Engineer: The target is a Ras family protein from Diploscapter pachys, possibly just one domain of it, and the binder is an antibody Fv.

Target sequence: MVATLPAIRCLILGDDQIDLTMMLQKYAKMSGLEYDNKNNELATAFRGEKCVFIAGNQENRTRQDVHVQMMCISVASQFDANLQNIKASLCSEVPFVVVGMEIEKRTEKFDELMPMPENEAKKRAHLQGANTYVECSERTGEGIEDAFEEAFTIGRQFAIEHIRRRREAEKMTTIDKNCSDAKQDGINACITQ

Starting design: VH: QVQLVQSGAEVKKPGSSVKVSCEASGVTLDNYLASWVRQAPGQGLEWMGGIRSYDGRTNYAQKFQGRVTITADGLTSTVYMELSRLRSEDTAVYFCARYVPEEDDYQKRKTIWGQGTMVTVSA VL: DIQMTQSPSSLSASVGDRVTITCRASQSIKKYLNWYQQKPGKAPSLLIFSGSNLSSGVPSRFSGSGSGTDFTLTISSLQPEDFATYYCQQLENKARTFGQGTKVEIK

Predicted structure:
Amino acid sequence: MVATLPAIRCLILGDDQIDLTMMLQKYAKMSGLEYDNKNNELATAFRGEKCVFIAGNQENRTRQDVHVQMMCISVASQFDANLQNIKASLCSEVPFVVVGMEIEKRTEKFDELMPMPENEAKKRAHLQGANTYVECSERTGEGIEDAFEEAFTIGRQFAIEHIRRRREAEKMTTIDKNCSDAKQDGINACITQ
Amino acid sequence: QVQLVQSGAEVKKPGSSVKVSCEASGVTLDNYLASWVRQAPGQGLEWMGGIRSYDGRTNYAQKFQGRVTITADGLTSTVYMELSRLRSEDTAVYFCARYVPEEDDYQKRKTIWGQGTMVTVSA
Amino acid sequence: DIQMTQSPSSLSASVGDRVTITCRASQSIKKYLNWYQQKPGKAPSLLIFSGSNLSSGVPSRFSGSGSGTDFTLTISSLQPEDFATYYCQQLENKARTFGQGTKVEIK
């Protein structure tokens, strides 16, 4: 199999308490990369494989040309409501990762809305069909590199499976055509896949 | 249903300390948070600090760091605030606030306030 | 070291008026802002948490809006019981700073 994949495209979405630009800029700084403010994108590579992280907005949140969706939700926000709200706008055929944001708030908040604990956030993400749940802090940088790499891993797996399915579909079409031609030549033999 | 009762008014001399109590009635202690807010006469509200009862973690406003100590007694459902090295500027009403879990919500808390404790610091 | 500035410091209004109080933070506090009502001689009471969420039992004539640095408390139709002082408070960091207050007087 050819080792070169297309660049993996990751759409990042967030609840209204998350500054996606700051998150991407934090990751870029930590990784020695430059954030594209004009296009709201960050290009990188993982072990030589190209990846583009795209900040979601009102116009691009339903894109179908992406391989994975990151749902960034503050653990200090109304987690269940925001999880359900963003989930409703996702492309159903594209896998998604839930990223718990602002995890530093768990030691800081003493008020009317307590942060969602990690175990509970993970359970709720799983119940909504997330491929995985990871956590990070855009303020401290804790967990950011792992969150981006996990999204890449999920997107890569989806891209490989999509290519495999297309090749199997083309192979099936070729077999049906050859079976038809074999009948015309007086040989009625079909090969199952 | 839940009521917070604070200790009575106090008159203190400069340089001394005061310890104000805030006792909860009609509430379980499993998951309560508390904070302290003061208000000088004719002035606005000022956040002093807070405590999580289950692990004793405290946060204090920088202005009061080193002078304020907030503690909790799980046996009596009581939270305390102690302010040391009192000055005339510390004359204020001191309020406690407690954060009680709301039914059927893992994150939401209901805020309950004590009646306030007047502390007067005069020479 | 986040400063919270309320405007106006005081206002007079009639029953039925729409009242708007603003709160400005010296830096972004996202939606980590509460609004409180305090009547003379009483403890404060929570009206709005997280910028726009009504606390339990608060009448629907109260609403909060804004994010970042600029926030607004609106009373759509002022009632006699709304005579009070109103405070905003940022909860983005440990300082938990209050605004200086806005006194609403009923004519």

Where is the site?

Analyst: It is mostly loops, including D16 and Q17, V75 to Q78, and K109 to P117, with neighbouring helices. Binder residues carry VH or VL, numbered sequentially along each chain, and unmarked residues are the target's. All structures and binding effects here are computed, not measured.

Engineer: True or false: compared with the starting design, VH R109->P changes binding very little.

Analyst: False; predicted binding deteriorates sharply. VH R109, in CDR-H3, makes a backbone-to-backbone hydrogen bond with E112 and rests against E112 and M114. The candidate has no reliable pose. Proline lacks an amide hydrogen and restricts the backbone, which may disrupt that pairing.

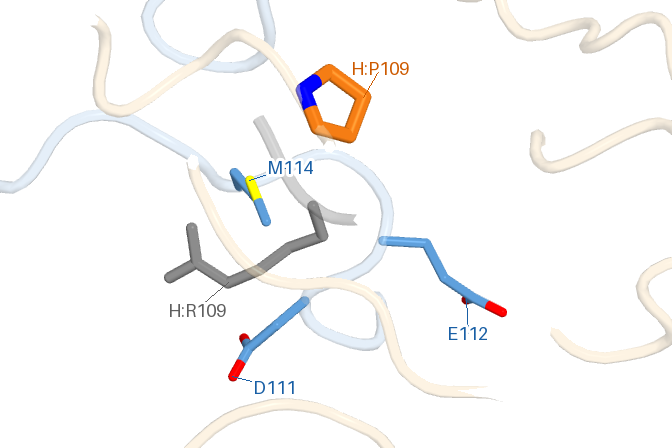
VH R109->P near D111, E112 and M114, with the old side chain gray, the new one orange and target residues blue. Here and below, any dashes link polar atoms that lie close in one sampled model; the discussion ignores those that don't recur across predictions.

Engineer: Predict the consequence of VH N59->Y/VL K31->N for target engagement.

Analyst: Probably much weaker engagement. VH N59 in CDR-H2 lies against F110, while VL K31 in CDR-L1 forms a salt bridge with D16 and touches Q17. The new complex cannot be placed with confidence. Asparagine gives up the charge and tyrosine adds bulk, and either could be responsible.

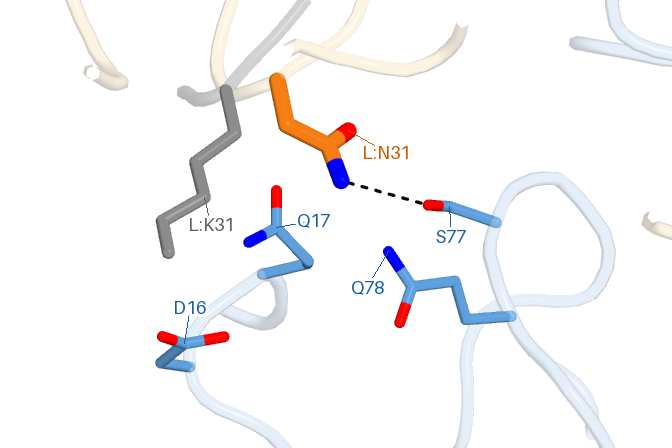
VL K31->N with target residues D16, Q17, S77 and Q78.

Engineer: Evaluate the effect of VH Y99->M on affinity.

Analyst: Predicted affinity decreases greatly. The tyrosine, in CDR-H3, packs against D111 and E112, whereas methionine finds no lasting contact. VL R96 also loses its hydrogen bond to the E108 backbone. A flexible chain seems a poor substitute for a broad, rigid ring here.

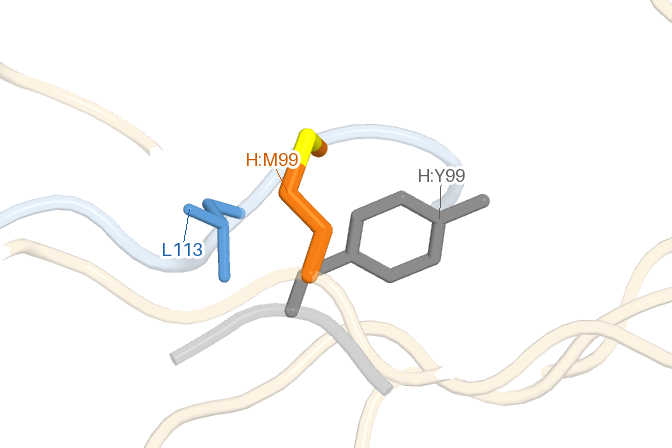
VH Y99->M near L113, with the old binder laid onto the new pose.

Engineer: How would VH Q107->E change the interaction?

Analyst: It is expected to weaken it severely. VH Q107 in CDR-H3 hydrogen-bonds to the backbones of V75, S77, F79 and M114, pairs its own backbone with M114, and nestles against M114 and M116. Glutamate yields no trustworthy pose. It has nearly the same shape, but it cannot donate side-chain hydrogen bonds and is costly to bury, which likely matters among backbone groups.

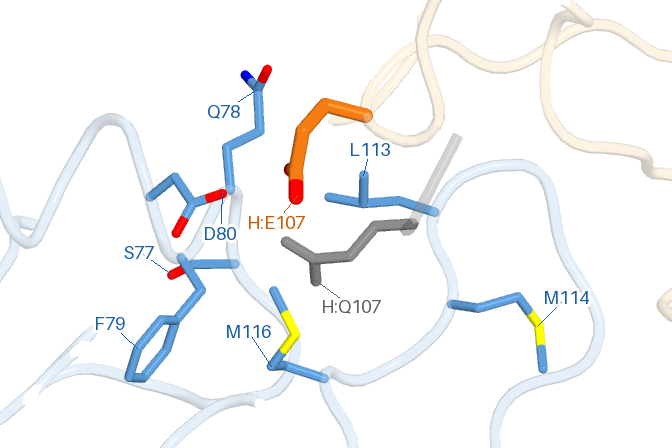
VH Q107->E laid onto the earlier pose, near S77 to D80, L113, M114 and M116.

Engineer: Would the VH R109->F/VL S50->W variant hurt the binder's grip?

Analyst: Yes, modelled binding is far weaker. VH R109 lies along E112 and M114, and VL S50 in CDR-L2 only grazes L113. With both aromatics, the pose is uncertain. Phenylalanine can still make backbone bonds, so lost charge or crowding is plausible, but neither mutation can be blamed individually.

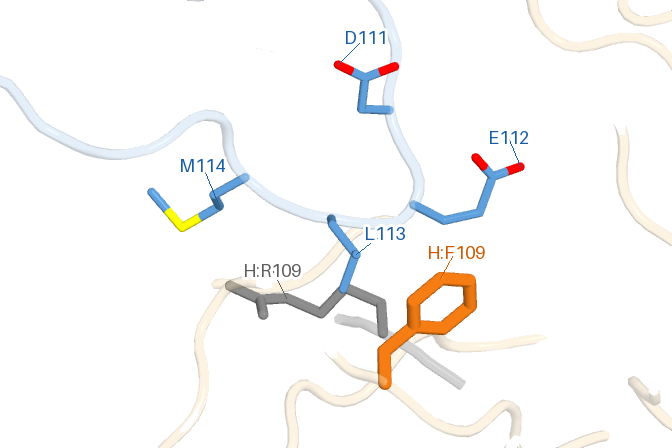
VH R109->F beside D111, E112, L113 and M114.

Engineer: True or false: VL L91->S would cost the binder some binding.

Analyst: False; predicted binding is retained at about the same level. The CDR-L3 leucine packs against D111, and serine instead hydrogen-bonds to K109 and D111. VL K94 gains contact with E108, and VL R96 trades its bond to the E108 backbone for one to that of F110. These exchanges apparently balance, and the starting design remains the current lead.

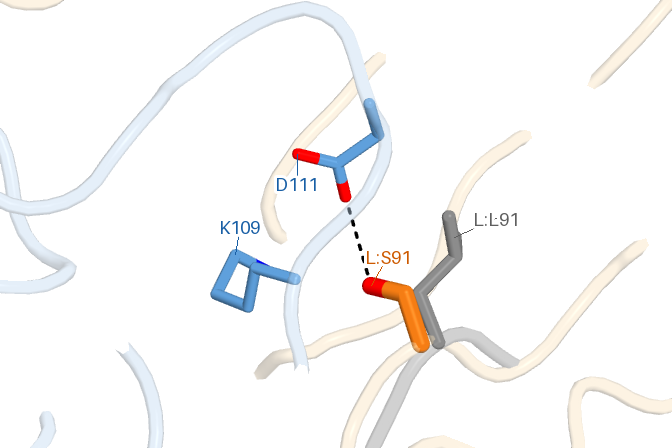
VL L91->S with target residues K109 and D111.

Engineer: True or false: VH T111->A/VL R96->M changes binding very little.

Analyst: False; computed binding deteriorates badly. VH T111 in CDR-H3 hydrogen-bonds to E112, and VL R96 in CDR-L3 has a salt bridge with D111 besides its bond to E108. No dependable pose emerges. Both replacements are nonpolar, which probably deprives the acidic pair of partners, though their separate costs are unknown.

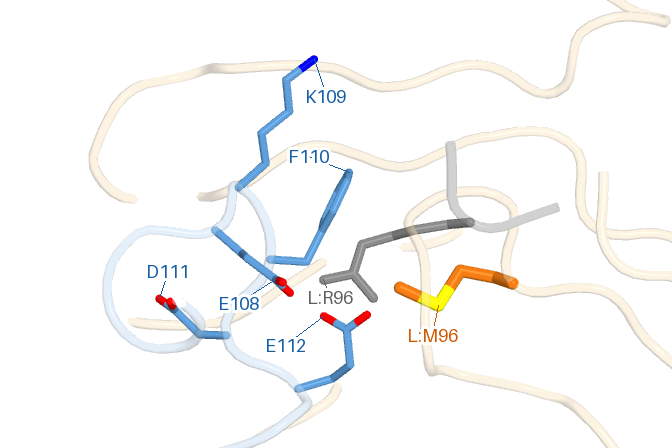
VL R96->M beside the target stretch from E108 to E112.

Engineer: Predict the consequence of VH Y99->L/VL K31->W.

Analyst: Probably much weaker engagement. The candidate gives up both the ring against D111 and E112 and the lysine paired with D16, and its placement is unresolved. That fits the earlier losses involving these positions without isolating either mutation.

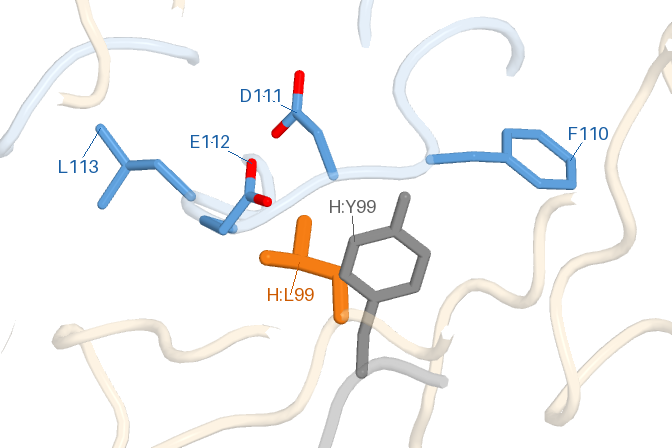
VH Y99->L laid onto the earlier pose, near F110, D111, E112 and L113.

Engineer: Evaluate the effect of VH Y106->F on affinity.

Analyst: No discernible effect on predicted affinity. Either ring at this CDR-H3 position sits against P117 and E120, so the hydroxyl appears dispensable. The current lead is unchanged.

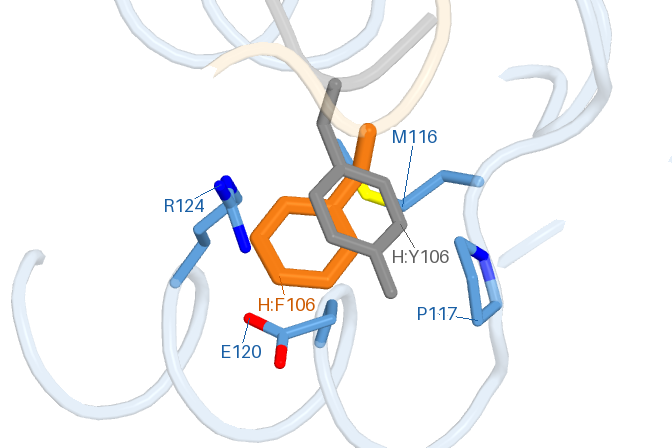
VH Y106->F with M116, P117, E120 and R124.

Engineer: How would VH Q107->D change the interaction?

Analyst: It should weaken it greatly. Glutamine's network with V75, S77, F79 and M114 gives way to a complex with no credible pose. Aspartate shares glutamate's charge and lack of a side-chain donor, and it is also shorter.

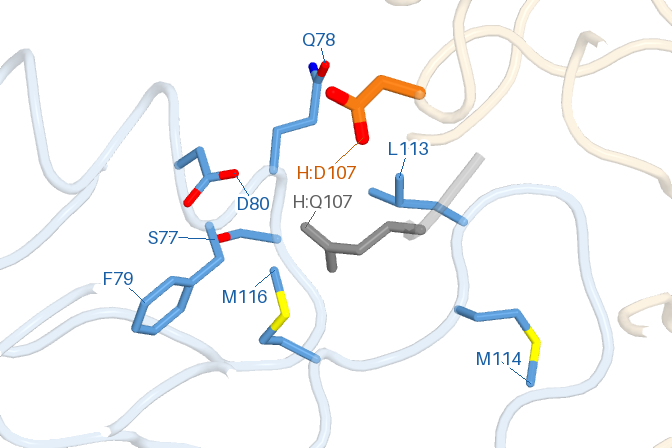
VH Q107->D laid onto the earlier pose, near S77 to D80, L113, M114 and M116.

Engineer: Would the VH R52->L variant hurt the binder's grip?

Analyst: No, it is predicted to improve it, and this candidate becomes the current lead. The CDR-H2 arginine hydrogen-bonds to the R106 backbone and leans on F110, while leucine merely brushes E108 and K109. VH S53 gains contact with T107, and VL Y32 gains a hydrogen bond to Q17, but VH N59 leaves F110 and VL R96 loses its E108 bond. The contacts do not clearly explain the gain. Removing a positive charge near R106 and K109 may help.

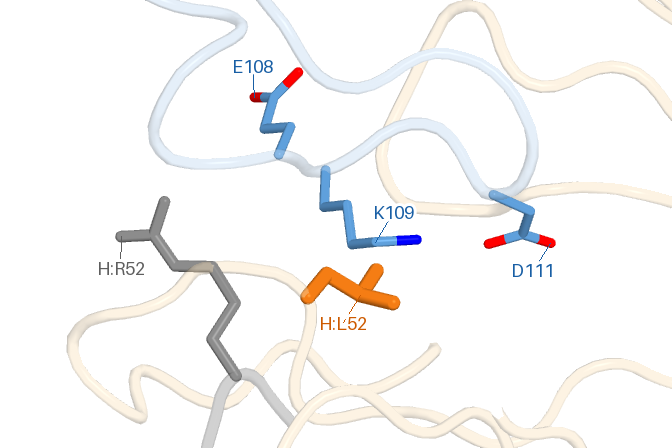
VH R52->L near E108, K109 and D111, with the old binder laid onto the new pose.

Engineer: True or false: VL N53->S/VL L91->S would cost the current lead some binding.

Analyst: False; it gains predicted binding, and both mutations join VH R52->L in the current lead. At VL 53 in CDR-L2, serine keeps asparagine's hydrogen bond to Q78. VL S91 swaps packing on D111 for hydrogen bonds with K109, one involving backbone, while VL Y32 loses its Q17 bond. Small polar groups may suit this surface, but VL L91->S alone is neutral on the starting design, so the credit cannot be divided.

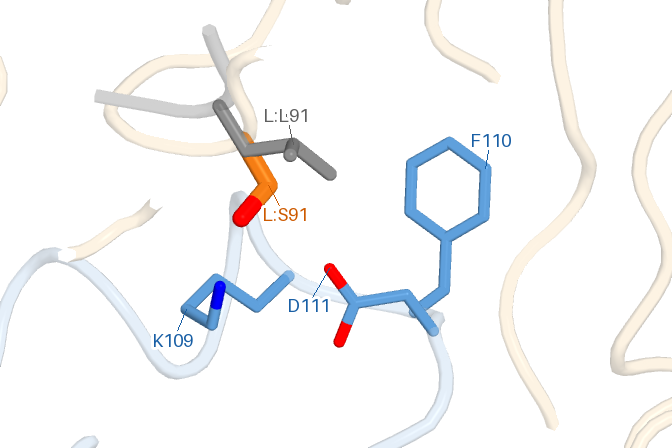
VL L91->S with K109, F110 and D111.

Engineer: True or false: on this current lead, VH Q107->D changes binding very little.

Analyst: False; predicted binding deteriorates steeply. Aspartate touches Q78 and bonds to the F79 and A81 backbones, giving up V75, S77, L113, M114 and M116. VH R109 loses its backbone bond with E112 and its M114 contact, and VH T111 loses its E112 bond. New contacts from VH R57 to T107, VH R109 to L113 and VL R96 to F110 do not compensate. Glutamine seems to hold the surrounding loop in register.

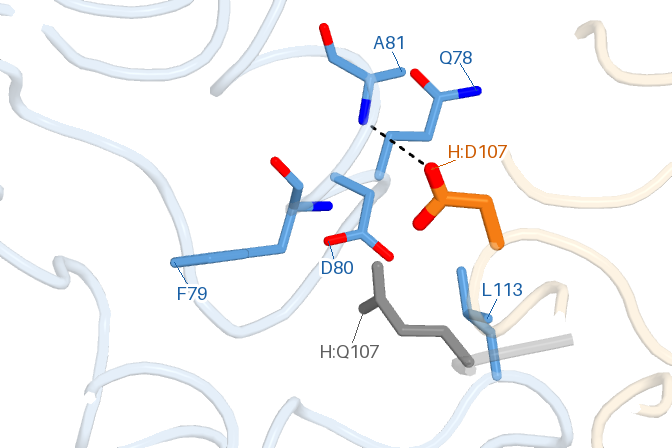
VH Q107->D near Q78 to A81 and L113, with the old binder laid onto the new pose.

Engineer: Predict the consequence of VH Q107->D/VL E92->D.

Analyst: Probably much weaker engagement. VH D107 only rests on Q78. VL D92 in CDR-L3 keeps glutamate's salt bridge and backbone bond with K105, and is still near the like-charged E102. The pose shifts, separating VH Y99 from D111 and VH Y106 from E120, and breaking the backbone bond between VH R109 and E112. VH Q107->D is damaging alone, so it is the likelier cause.

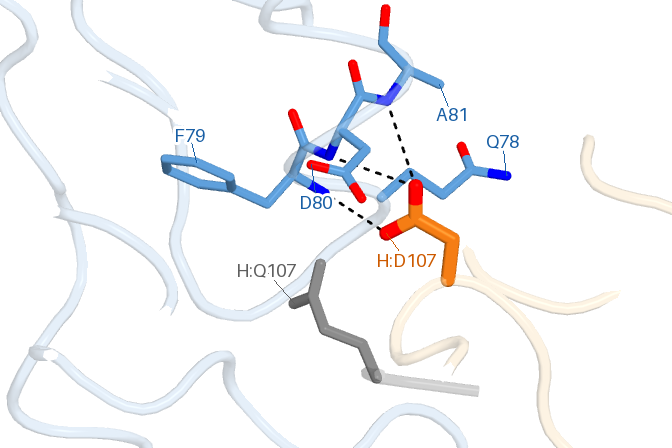
VH Q107->D near Q78, F79, D80 and A81, with the old binder laid onto the new pose.

Engineer: Which design comes out best overall?

Analyst: The one carrying VH R52->L/VL N53->S/VL L91->S. It is predicted to bind better than the start, with a confidently modelled interface in which VH L52 now rests on F110.

Final design: VH: QVQLVQSGAEVKKPGSSVKVSCEASGVTLDNYLASWVRQAPGQGLEWMGGILSYDGRTNYAQKFQGRVTITADGLTSTVYMELSRLRSEDTAVYFCARYVPEEDDYQKRKTIWGQGTMVTVSA VL: DIQMTQSPSSLSASVGDRVTITCRASQSIKKYLNWYQQKPGKAPSLLIFSGSSLSSGVPSRFSGSGSGTDFTLTISSLQPEDFATYYCQQSENKARTFGQGTKVEIK

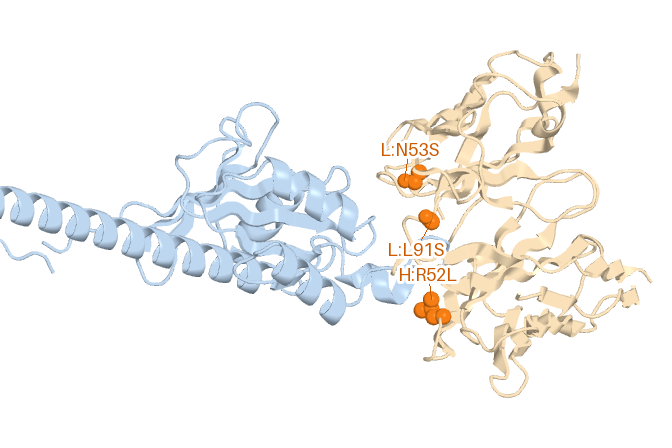
The final complex, with the target pale blue, the binder pale orange and side chains that differ from the start as orange spheres.

Engineer: What does this target want from a binder?

Analyst: The predictions favor a CDR-H3 with glutamine at VH 107 bonding to the target backbone, arginine at VH 109 along E112, and tyrosine at VH 99 against D111. Either tyrosine or phenylalanine serves at VH 106. They also favor leucine over arginine at VH 52, and serines at VL 53 and VL 91 taken together.

On evidence from paired mutations only, they favor keeping partners for the target's acids: VL K31 for D16, VL R96 for D111 and VH T111 for E112. The clearest things to avoid are an acid at VH 107, proline at VH 109 and methionine in place of the ring at VH 99.